The target is an FCP1 homology domain-containing protein.

Target sequence: MGGLIPRKKENICVDFDGVLNDYQGYDGDNLGRPRPGAKEFLEKLSKKYNVIIFSARNYTKIIPWLNKHNLQTYVHNVTGFKPAKVKCFVDDRAIQFDGDYDETLERISNFRTYWEEDG

Starting minibinder sequence: QELQVDEKRLSEVLRLFKNQIRPDPHMESEIAKILEGIELFHINEAEDQGLSPEAGRAYFEKYRDSYRAMLLAQAQ

Here is the predicted structure of the unmutated complex.
Amino acid sequence: MGGLIPRKKENICVDFDGVLNDYQGYDGDNLGRPRPGAKEFLEKLSKKYNVIIFSARNYTKIIPWLNKHNLQTYVHNVTGFKPAKVKCFVDDRAIQFDGDYDETLERISNFRTYWEEDG
Amino acid sequence: QELQVDEKRLSEVLRLFKNQIRPDPHMESEIAKILEGIELFHINEAEDQGLSPEAGRAYFEKYRDSYRAMLLAQAQ
């Protein structure tokens, strides 16, 4: 039996707001449209990985939105809680930690300045 | 007139909603939230067919108890 190679897809967490949707209307139930290329991105990603949408936004709004834009088939799960085993996170507000705490503190400081500048 | 339900899309959406059910002291509250999401799904499908949102709500209301029973069974 050649069972040495894992057969389960790895999990990838993808943020919703600002990654998948065109965040033009930060107004309650209006989730906007998919960003250009989001569908092709999810289609390609789902071939290799379990795509988990990781967001604090209400899943009762996200799931119908995915269906409305024909994205639901590419999504393994939607969660507001960090899953246990994740290869990586796709998030426009993330810092990739490389083991250097002092450098990371500086990146955090500059990242906050970017947020203030963008509004 | 009447919403035509795409069984494949419904199945895919229900899979995602069923994944939200967990052993949780607030399960009844989560089921109520999920039912709101299923209603929105039907409203969106109705609009995609050129129907009013009310056509989607009417379909949802007809099957609300069935959806609730399904979600309660999933919690087993």

All structures, and all judgments of whether a substitution strengthens, weakens or maintains binding, are computed rather than measured.

The first variant is Arg15→Phe/Ile34→Val. Arg15, on binder helix 1, hydrogen-bonds to the backbone of target Val75 and His76, while Ile34, on helix 2, rests against target Tyr59. The pair underperforms the starting design in silico. No reliable complex emerges, but phenylalanine cannot replace arginine's hydrogen bonds, and valine offers less packing surface.

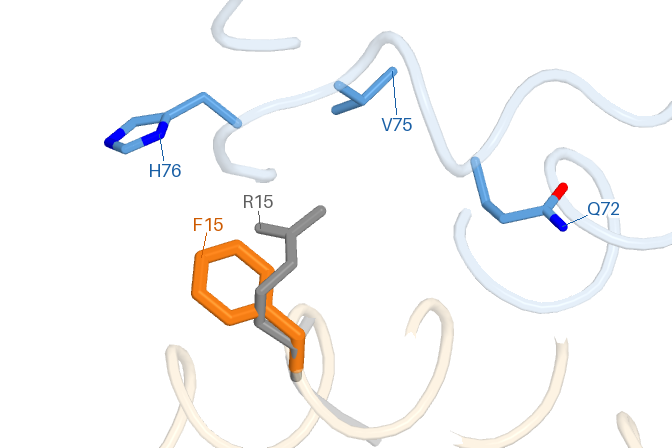
Arg15→Phe beside target Gln72, Val75 and His76, with the old side chain gray, the new one orange and target residues blue. In every panel, a dashed line is a polar contact in that particular model; only those that persist from model to model count as bonds in the text.

Pro23→Glu/Asp24→Asn alters two residues at the end of helix 1 that lack stable target contacts. The calculation strongly favors this variant, which becomes the best design so far. Glu23 hydrogen-bonds to target Asn77 and Thr79, and Asn24 grazes target Phe81. Extending the interface onto the target's strand probably helps, although neither substitution is tested alone.

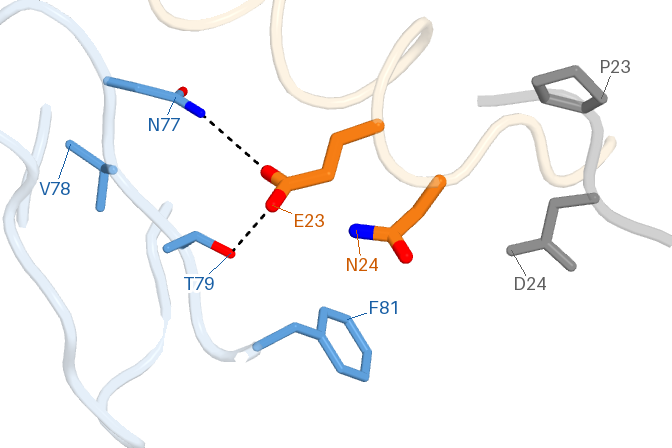
Pro23→Glu/Asp24→Asn near target Asn77, Thr79 and Phe81, with the old binder superimposed on the new pose.

Glu30→Trp replaces a helix 2 residue that lies against target Tyr59 and hydrogen-bonds to it. It is strongly disfavored by the calculation, and the binder cannot be placed with confidence. Losing the hydrogen-bond acceptor, adding a bulky indole, or both may be responsible.

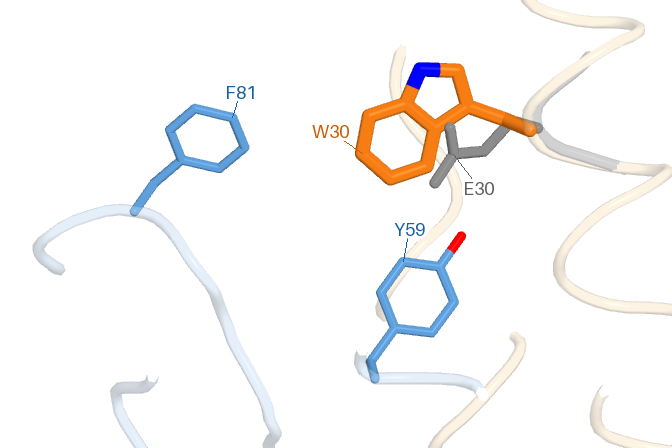
Glu30→Trp with target Tyr59 and Phe81.

In Asn19→Ile/Glu45→Leu, the original residues hydrogen-bond to the target's His76 backbone and Asn67, respectively. The variant underperforms by a wide margin in silico and yields no dependable pose. Aliphatic side chains cannot form these bonds, so each helix plausibly loses a polar anchor.

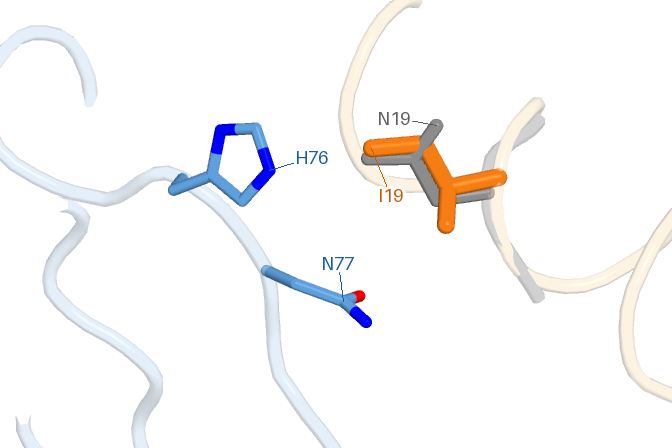
Asn19→Ile with target His76 and Asn77.

Glu12→Lys/Phe41→Leu changes a glutamate that contacts and hydrogen-bonds to target Gln72, and a ring that leans on target Asn67. The calculation disfavors it. Lys12 only brushes Gln72, while Leu41 meets target Pro64 and Asn67. Binder Asp48 gains a salt bridge to target Lys68, but binder Phe17 leaves target Thr60; the losses apparently outweigh the gains.

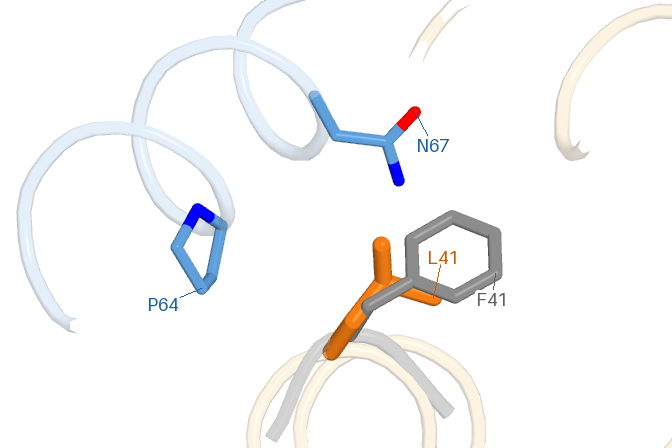
Phe41→Leu with target Pro64 and Asn67.

Next comes Gln20→Ser/Glu45→Met. Binder Gln20 sits against target Tyr59 and hydrogen-bonds to the target's Val78 backbone, while Glu45 bonds to target Asn67. This pair is heavily disfavored by the calculation, with no trustworthy binding geometry. Serine is probably too short to span both partners, and methionine poorly mimics a carboxylate.

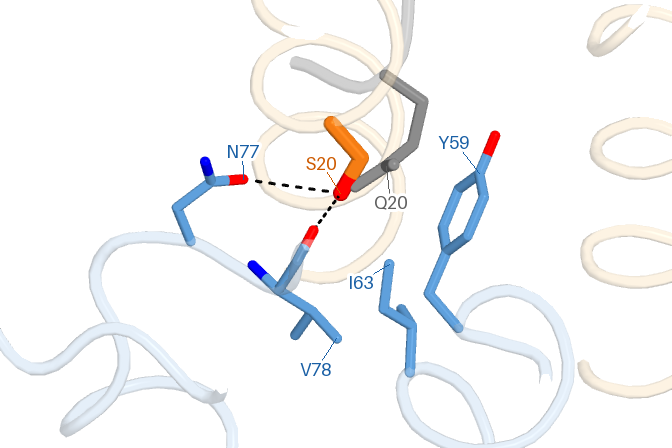
Gln20→Ser with target Tyr59, Ile63, Asn77 and Val78.

Leu16→Val/Leu40→Ile exchanges a helix 1 leucine nestled against target Ile63, Val75 and Asn77, and a helix 2 leucine touching target Pro64. In silico, the variant greatly underperforms, and its placement is uncertain. Both replacements remain hydrophobic, but their β-branched shapes may fit the surface, and the binder's helices, less well.

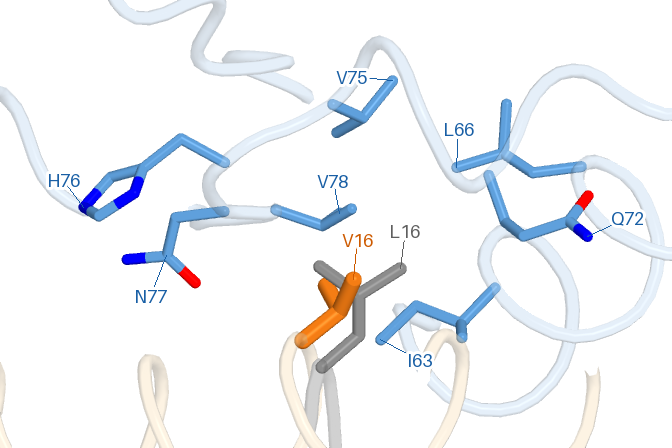
Leu16→Val among target Ile63, Leu66, Val75 and Asn77.

Arg9→Asn/Phe41→Tyr affects two neighbors of target Asn67: Arg9 hydrogen-bonds to its backbone and to target Asn70, and Phe41 rests against it. The calculation strongly disfavors the combination. Asn9 bonds to target Gln72 instead, Tyr41 contacts target Pro64 and Asn67, and binder Leu40 reaches target Lys61. Binder Glu12 and Glu45 lose their hydrogen bonds, suggesting that added packing cannot repay a disrupted polar network.

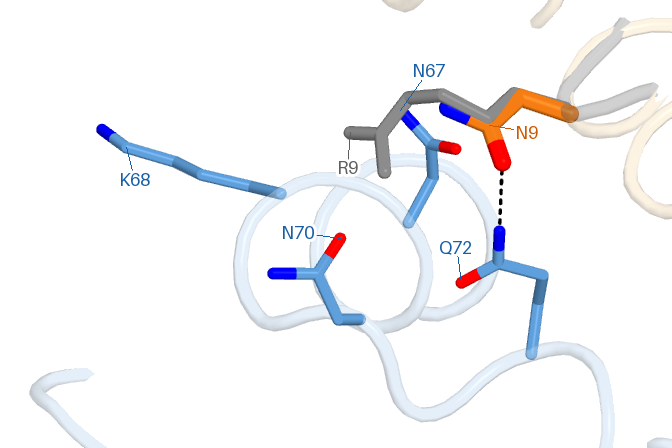
Arg9→Asn with target Asn67, Asn70 and Gln72.

Glu12→Asp/Glu23→Ile/Ile34→Leu replaces the residues that hydrogen-bond to target Gln72, hydrogen-bond to target Asn77 and Thr79, and abut target Tyr59, respectively. It underperforms severely in silico, leaving no credible complex. Isoleucine cannot keep Glu23's bonds, a plausible cost, though the other substitutions may contribute.

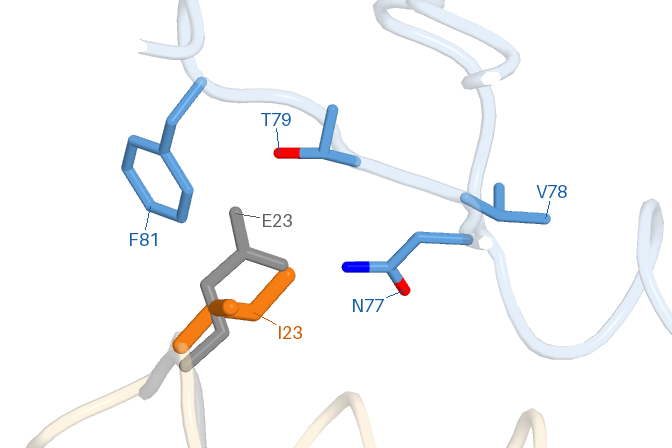
Glu23→Ile with target Asn77, Thr79 and Phe81.

Glu12→Gln/Met27→Lys/Ile43→Val changes the partner of target Gln72, together with a loop residue and a helix 2 residue that make no lasting target contact. The variant outperforms the best design so far in silico, and all three substitutions are carried forward. Gln12 retains both the hydrogen bond and the packing with Gln72, Lys27 and Val43 stay off the interface, and binder Leu40 gains contact with target Lys61. A neutral amide appears sufficient at position 12, but the source of the gain is unresolved.

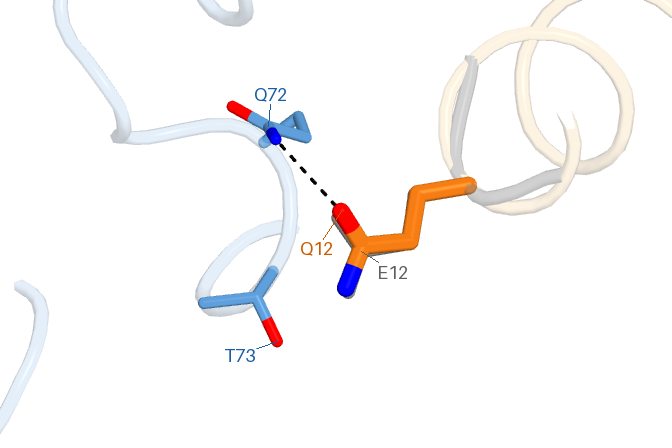
Glu12→Gln with target Gln72 and Thr73.

Leu16→Phe enlarges the side chain now lodged against target Ile63 and Val75. The calculation disfavors it sharply and finds no reliable pose. Together with the valine-containing variant, this suggests a site that selects for leucine's shape as well as its hydrophobicity.

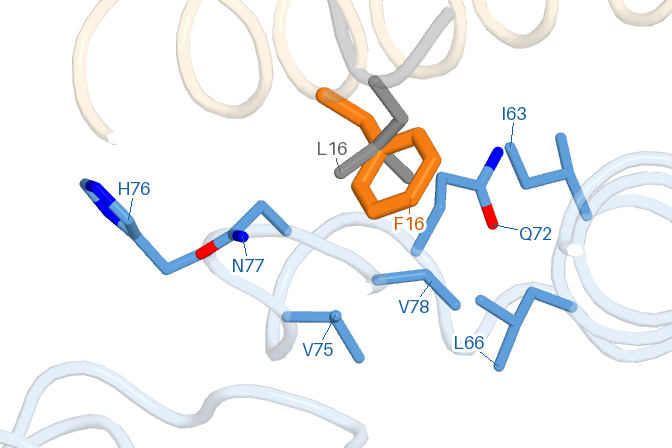
Leu16→Phe among target Ile63, Leu66 and Val75.

In Ile21→Val/Glu45→Met, the isoleucine has no persistent target partner, and the glutamate at this stage only skims target Asn67. The pair underperforms in silico. Neither new residue engages the target steadily, so the cost may reflect the lost polar contact or altered packing within the binder.

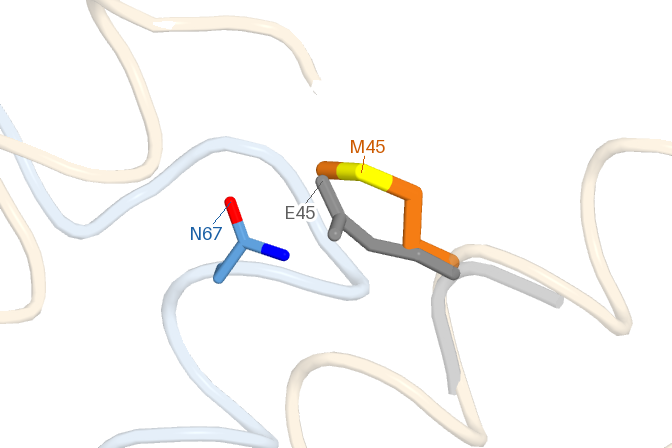
Glu45→Met with target Asn67.

Gln12→Asn/Gly37→Leu/Phe41→Arg alters the partners of target Gln72 and Asn67, plus a helix 2 glycine lightly touching target Thr60 and Pro64. It is strongly disfavored by the calculation. Asn12 contacts target Gln72 and Thr73 without a hydrogen bond, Leu37 presses on Thr60 and Pro64, and Arg41 contacts and hydrogen-bonds to Asn67. However, binder Phe17 and Leu40 both lose Pro64, and Leu40 also loses target Lys61, perhaps because bulk at position 37 holds them away.

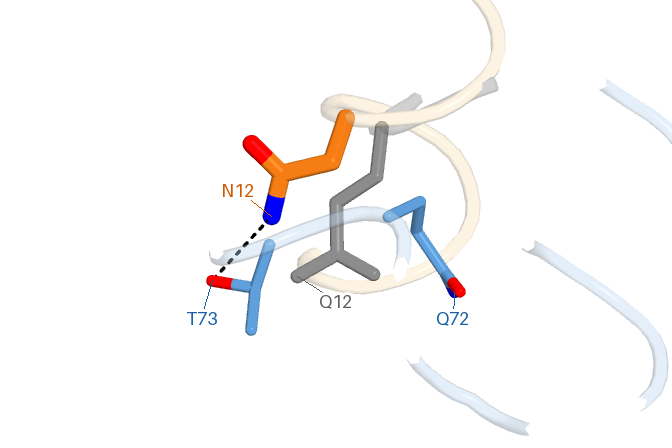
Gln12→Asn with target Gln72 and Thr73.

Leu40→Pro replaces the helix 2 residue covering target Lys61 and Pro64. This variant underperforms in silico. Proline keeps only the Pro64 contact and, lacking a backbone amide hydrogen, may also strain the helix.

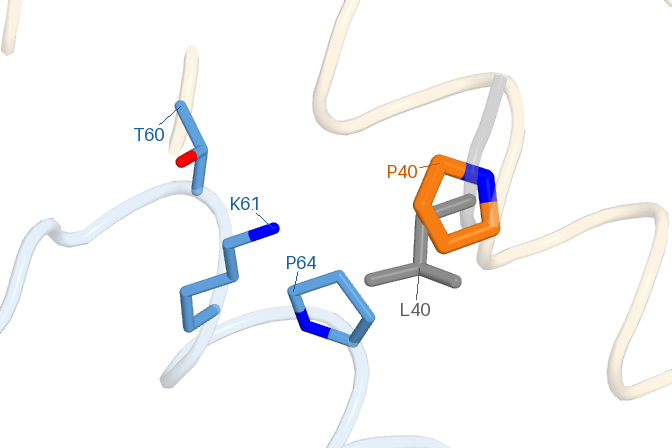
Leu40→Pro with target Thr60, Lys61 and Pro64.

Lys33→Gln neutralizes a helix 2 residue in marginal contact with target Asn58, Tyr59 and Thr60. The calculation disfavors the substitution. Glutamine makes the same faint contacts, but binder Arg9 loses its bond to the target's Asn67 backbone, and binder Leu40 loses target Lys61. The local contacts do not explain these distant effects.

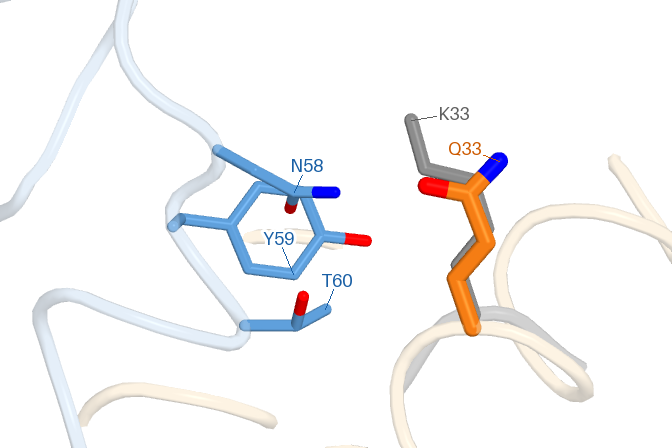
Lys33→Gln with target Asn58, Tyr59 and Thr60.

Arg9→Phe/Leu16→Met changes the arginine bonded to target Asn67 and Asn70, and the leucine against target Ile63 and Val75. The result greatly underperforms in silico, with no well-defined complex. Phenylalanine's ring cannot donate arginine's hydrogen bonds, and flexible methionine may fill the leucine site less snugly.

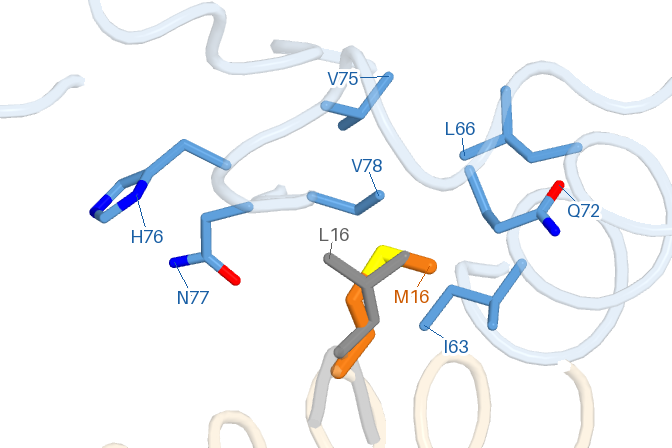
Leu16→Met among target Ile63, Leu66 and Val75.

In Arg15→Pro/Asn19→Gln/Gly37→Tyr, the arginine bonds to the target's Val75 and His76 backbone, the asparagine bonds to the His76 backbone and touches target Asn77, and the glycine grazes target Thr60 and Pro64. The calculation heavily disfavors the trio and leaves its pose unsettled. A helix disturbed by proline, a misplaced amide and crowding by tyrosine are all possible causes.

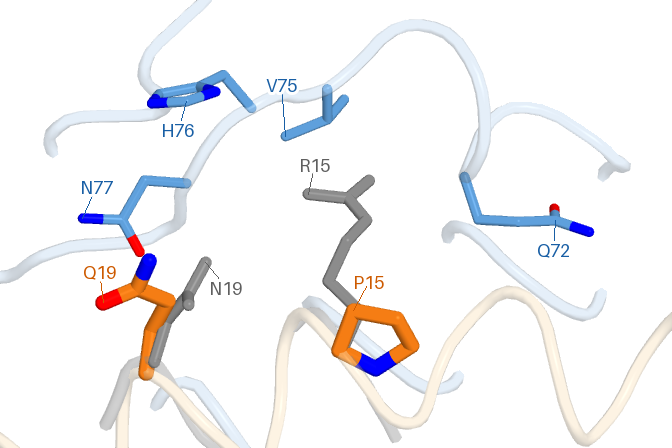
Arg15→Pro/Asn19→Gln with target Val75, His76 and Asn77.

Asn44→Arg lengthens a helix 2 residue that just reaches target Pro64 and Lys68. It underperforms by a large margin in silico. Arg44 finds no stable target partner, although binder Gln12 gains contact with target Thr73 and binder Arg15 bonds to the target's Gln72 backbone. Repulsion from Lys68 is conceivable, but the contacts do not account for so large an effect.

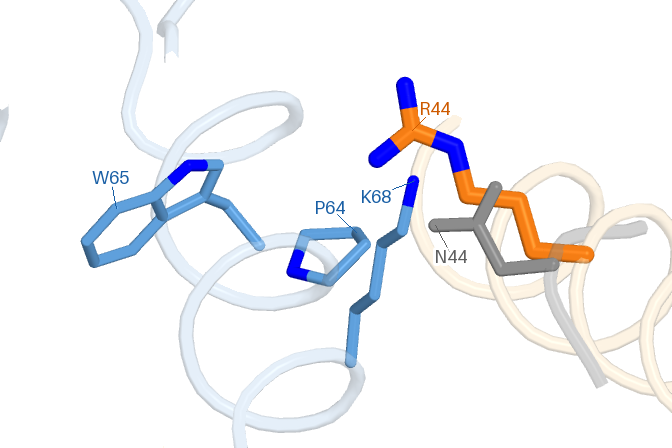
Asn44→Arg with target Pro64, Trp65 and Lys68.

Pro25→Gly changes a residue in the loop between helices 1 and 2 that has no steady hold on the target. It is favored by the calculation and retained. Gly25 likewise stays off the interface, and binder Glu30 loses its packing against target Tyr59 while keeping the hydrogen bond. No new contact explains the gain; a more flexible loop may let the helices settle better.

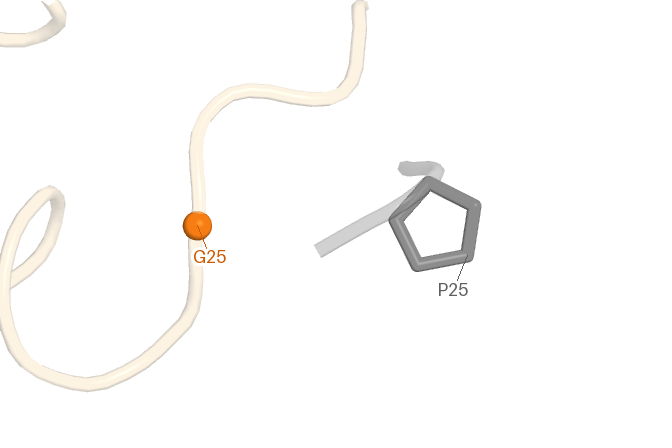
Pro25→Gly, with the old binder superimposed on the new pose and no target residue near enough to draw.

The best design overall carries Glu12→Gln/Pro23→Glu/Asp24→Asn/Pro25→Gly/Met27→Lys/Ile43→Val. It far outperforms the starting design in silico, and its interface is confidently predicted.

Final sequence: QELQVDEKRLSQVLRLFKNQIRENGHKESEIAKILEGIELFHVNEAEDQGLSPEAGRAYFEKYRDSYRAMLLAQAQ

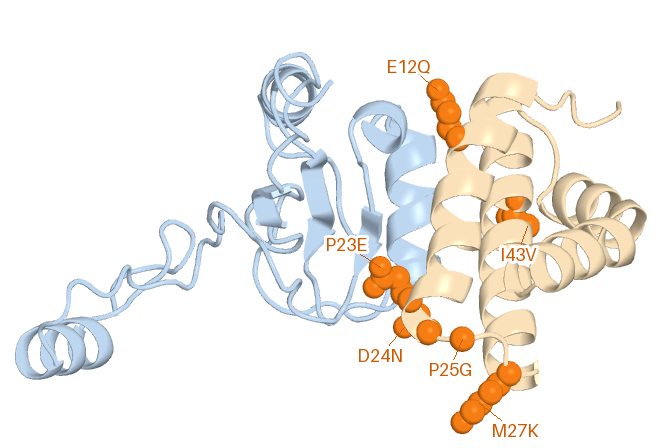
The final complex, with the target pale blue, the binder pale orange and side chains that differ from the start as orange spheres.

Against this target, the predictions favor two helices presenting a closely fitted hydrophobic center. Binder Leu16 meets target Ile63 and Val75, Phe17 spans target Tyr59, Ile63 and Pro64, and Lys33 and Ile34 lie against Tyr59. Leu40 covers target Lys61 and Pro64, while Val13 and Phe41 rest on target Asn67.

Around this center, they favor polar side chains long enough to reach their hydrogen-bond partners: binder Arg9 for target Asn67 and Asn70, Gln12 for Gln72, Glu30 for Tyr59, and Glu45 for Asn67. Binder Arg15, Asn19 and Gln20 engage the target backbone at Val75, His76 and Val78, and Glu23 extends this row by bonding to target Asn77. Glycine is preferred to proline at binder loop position 25.

The predictions argue against aromatic bulk at binder positions 16 and 30, glutamine at 33, proline at 40 and arginine at 44. Less directly, since the evidence comes from combined substitutions, they also discourage enlarging Gly37 and making the hydrogen-bonding side chains shorter or nonpolar.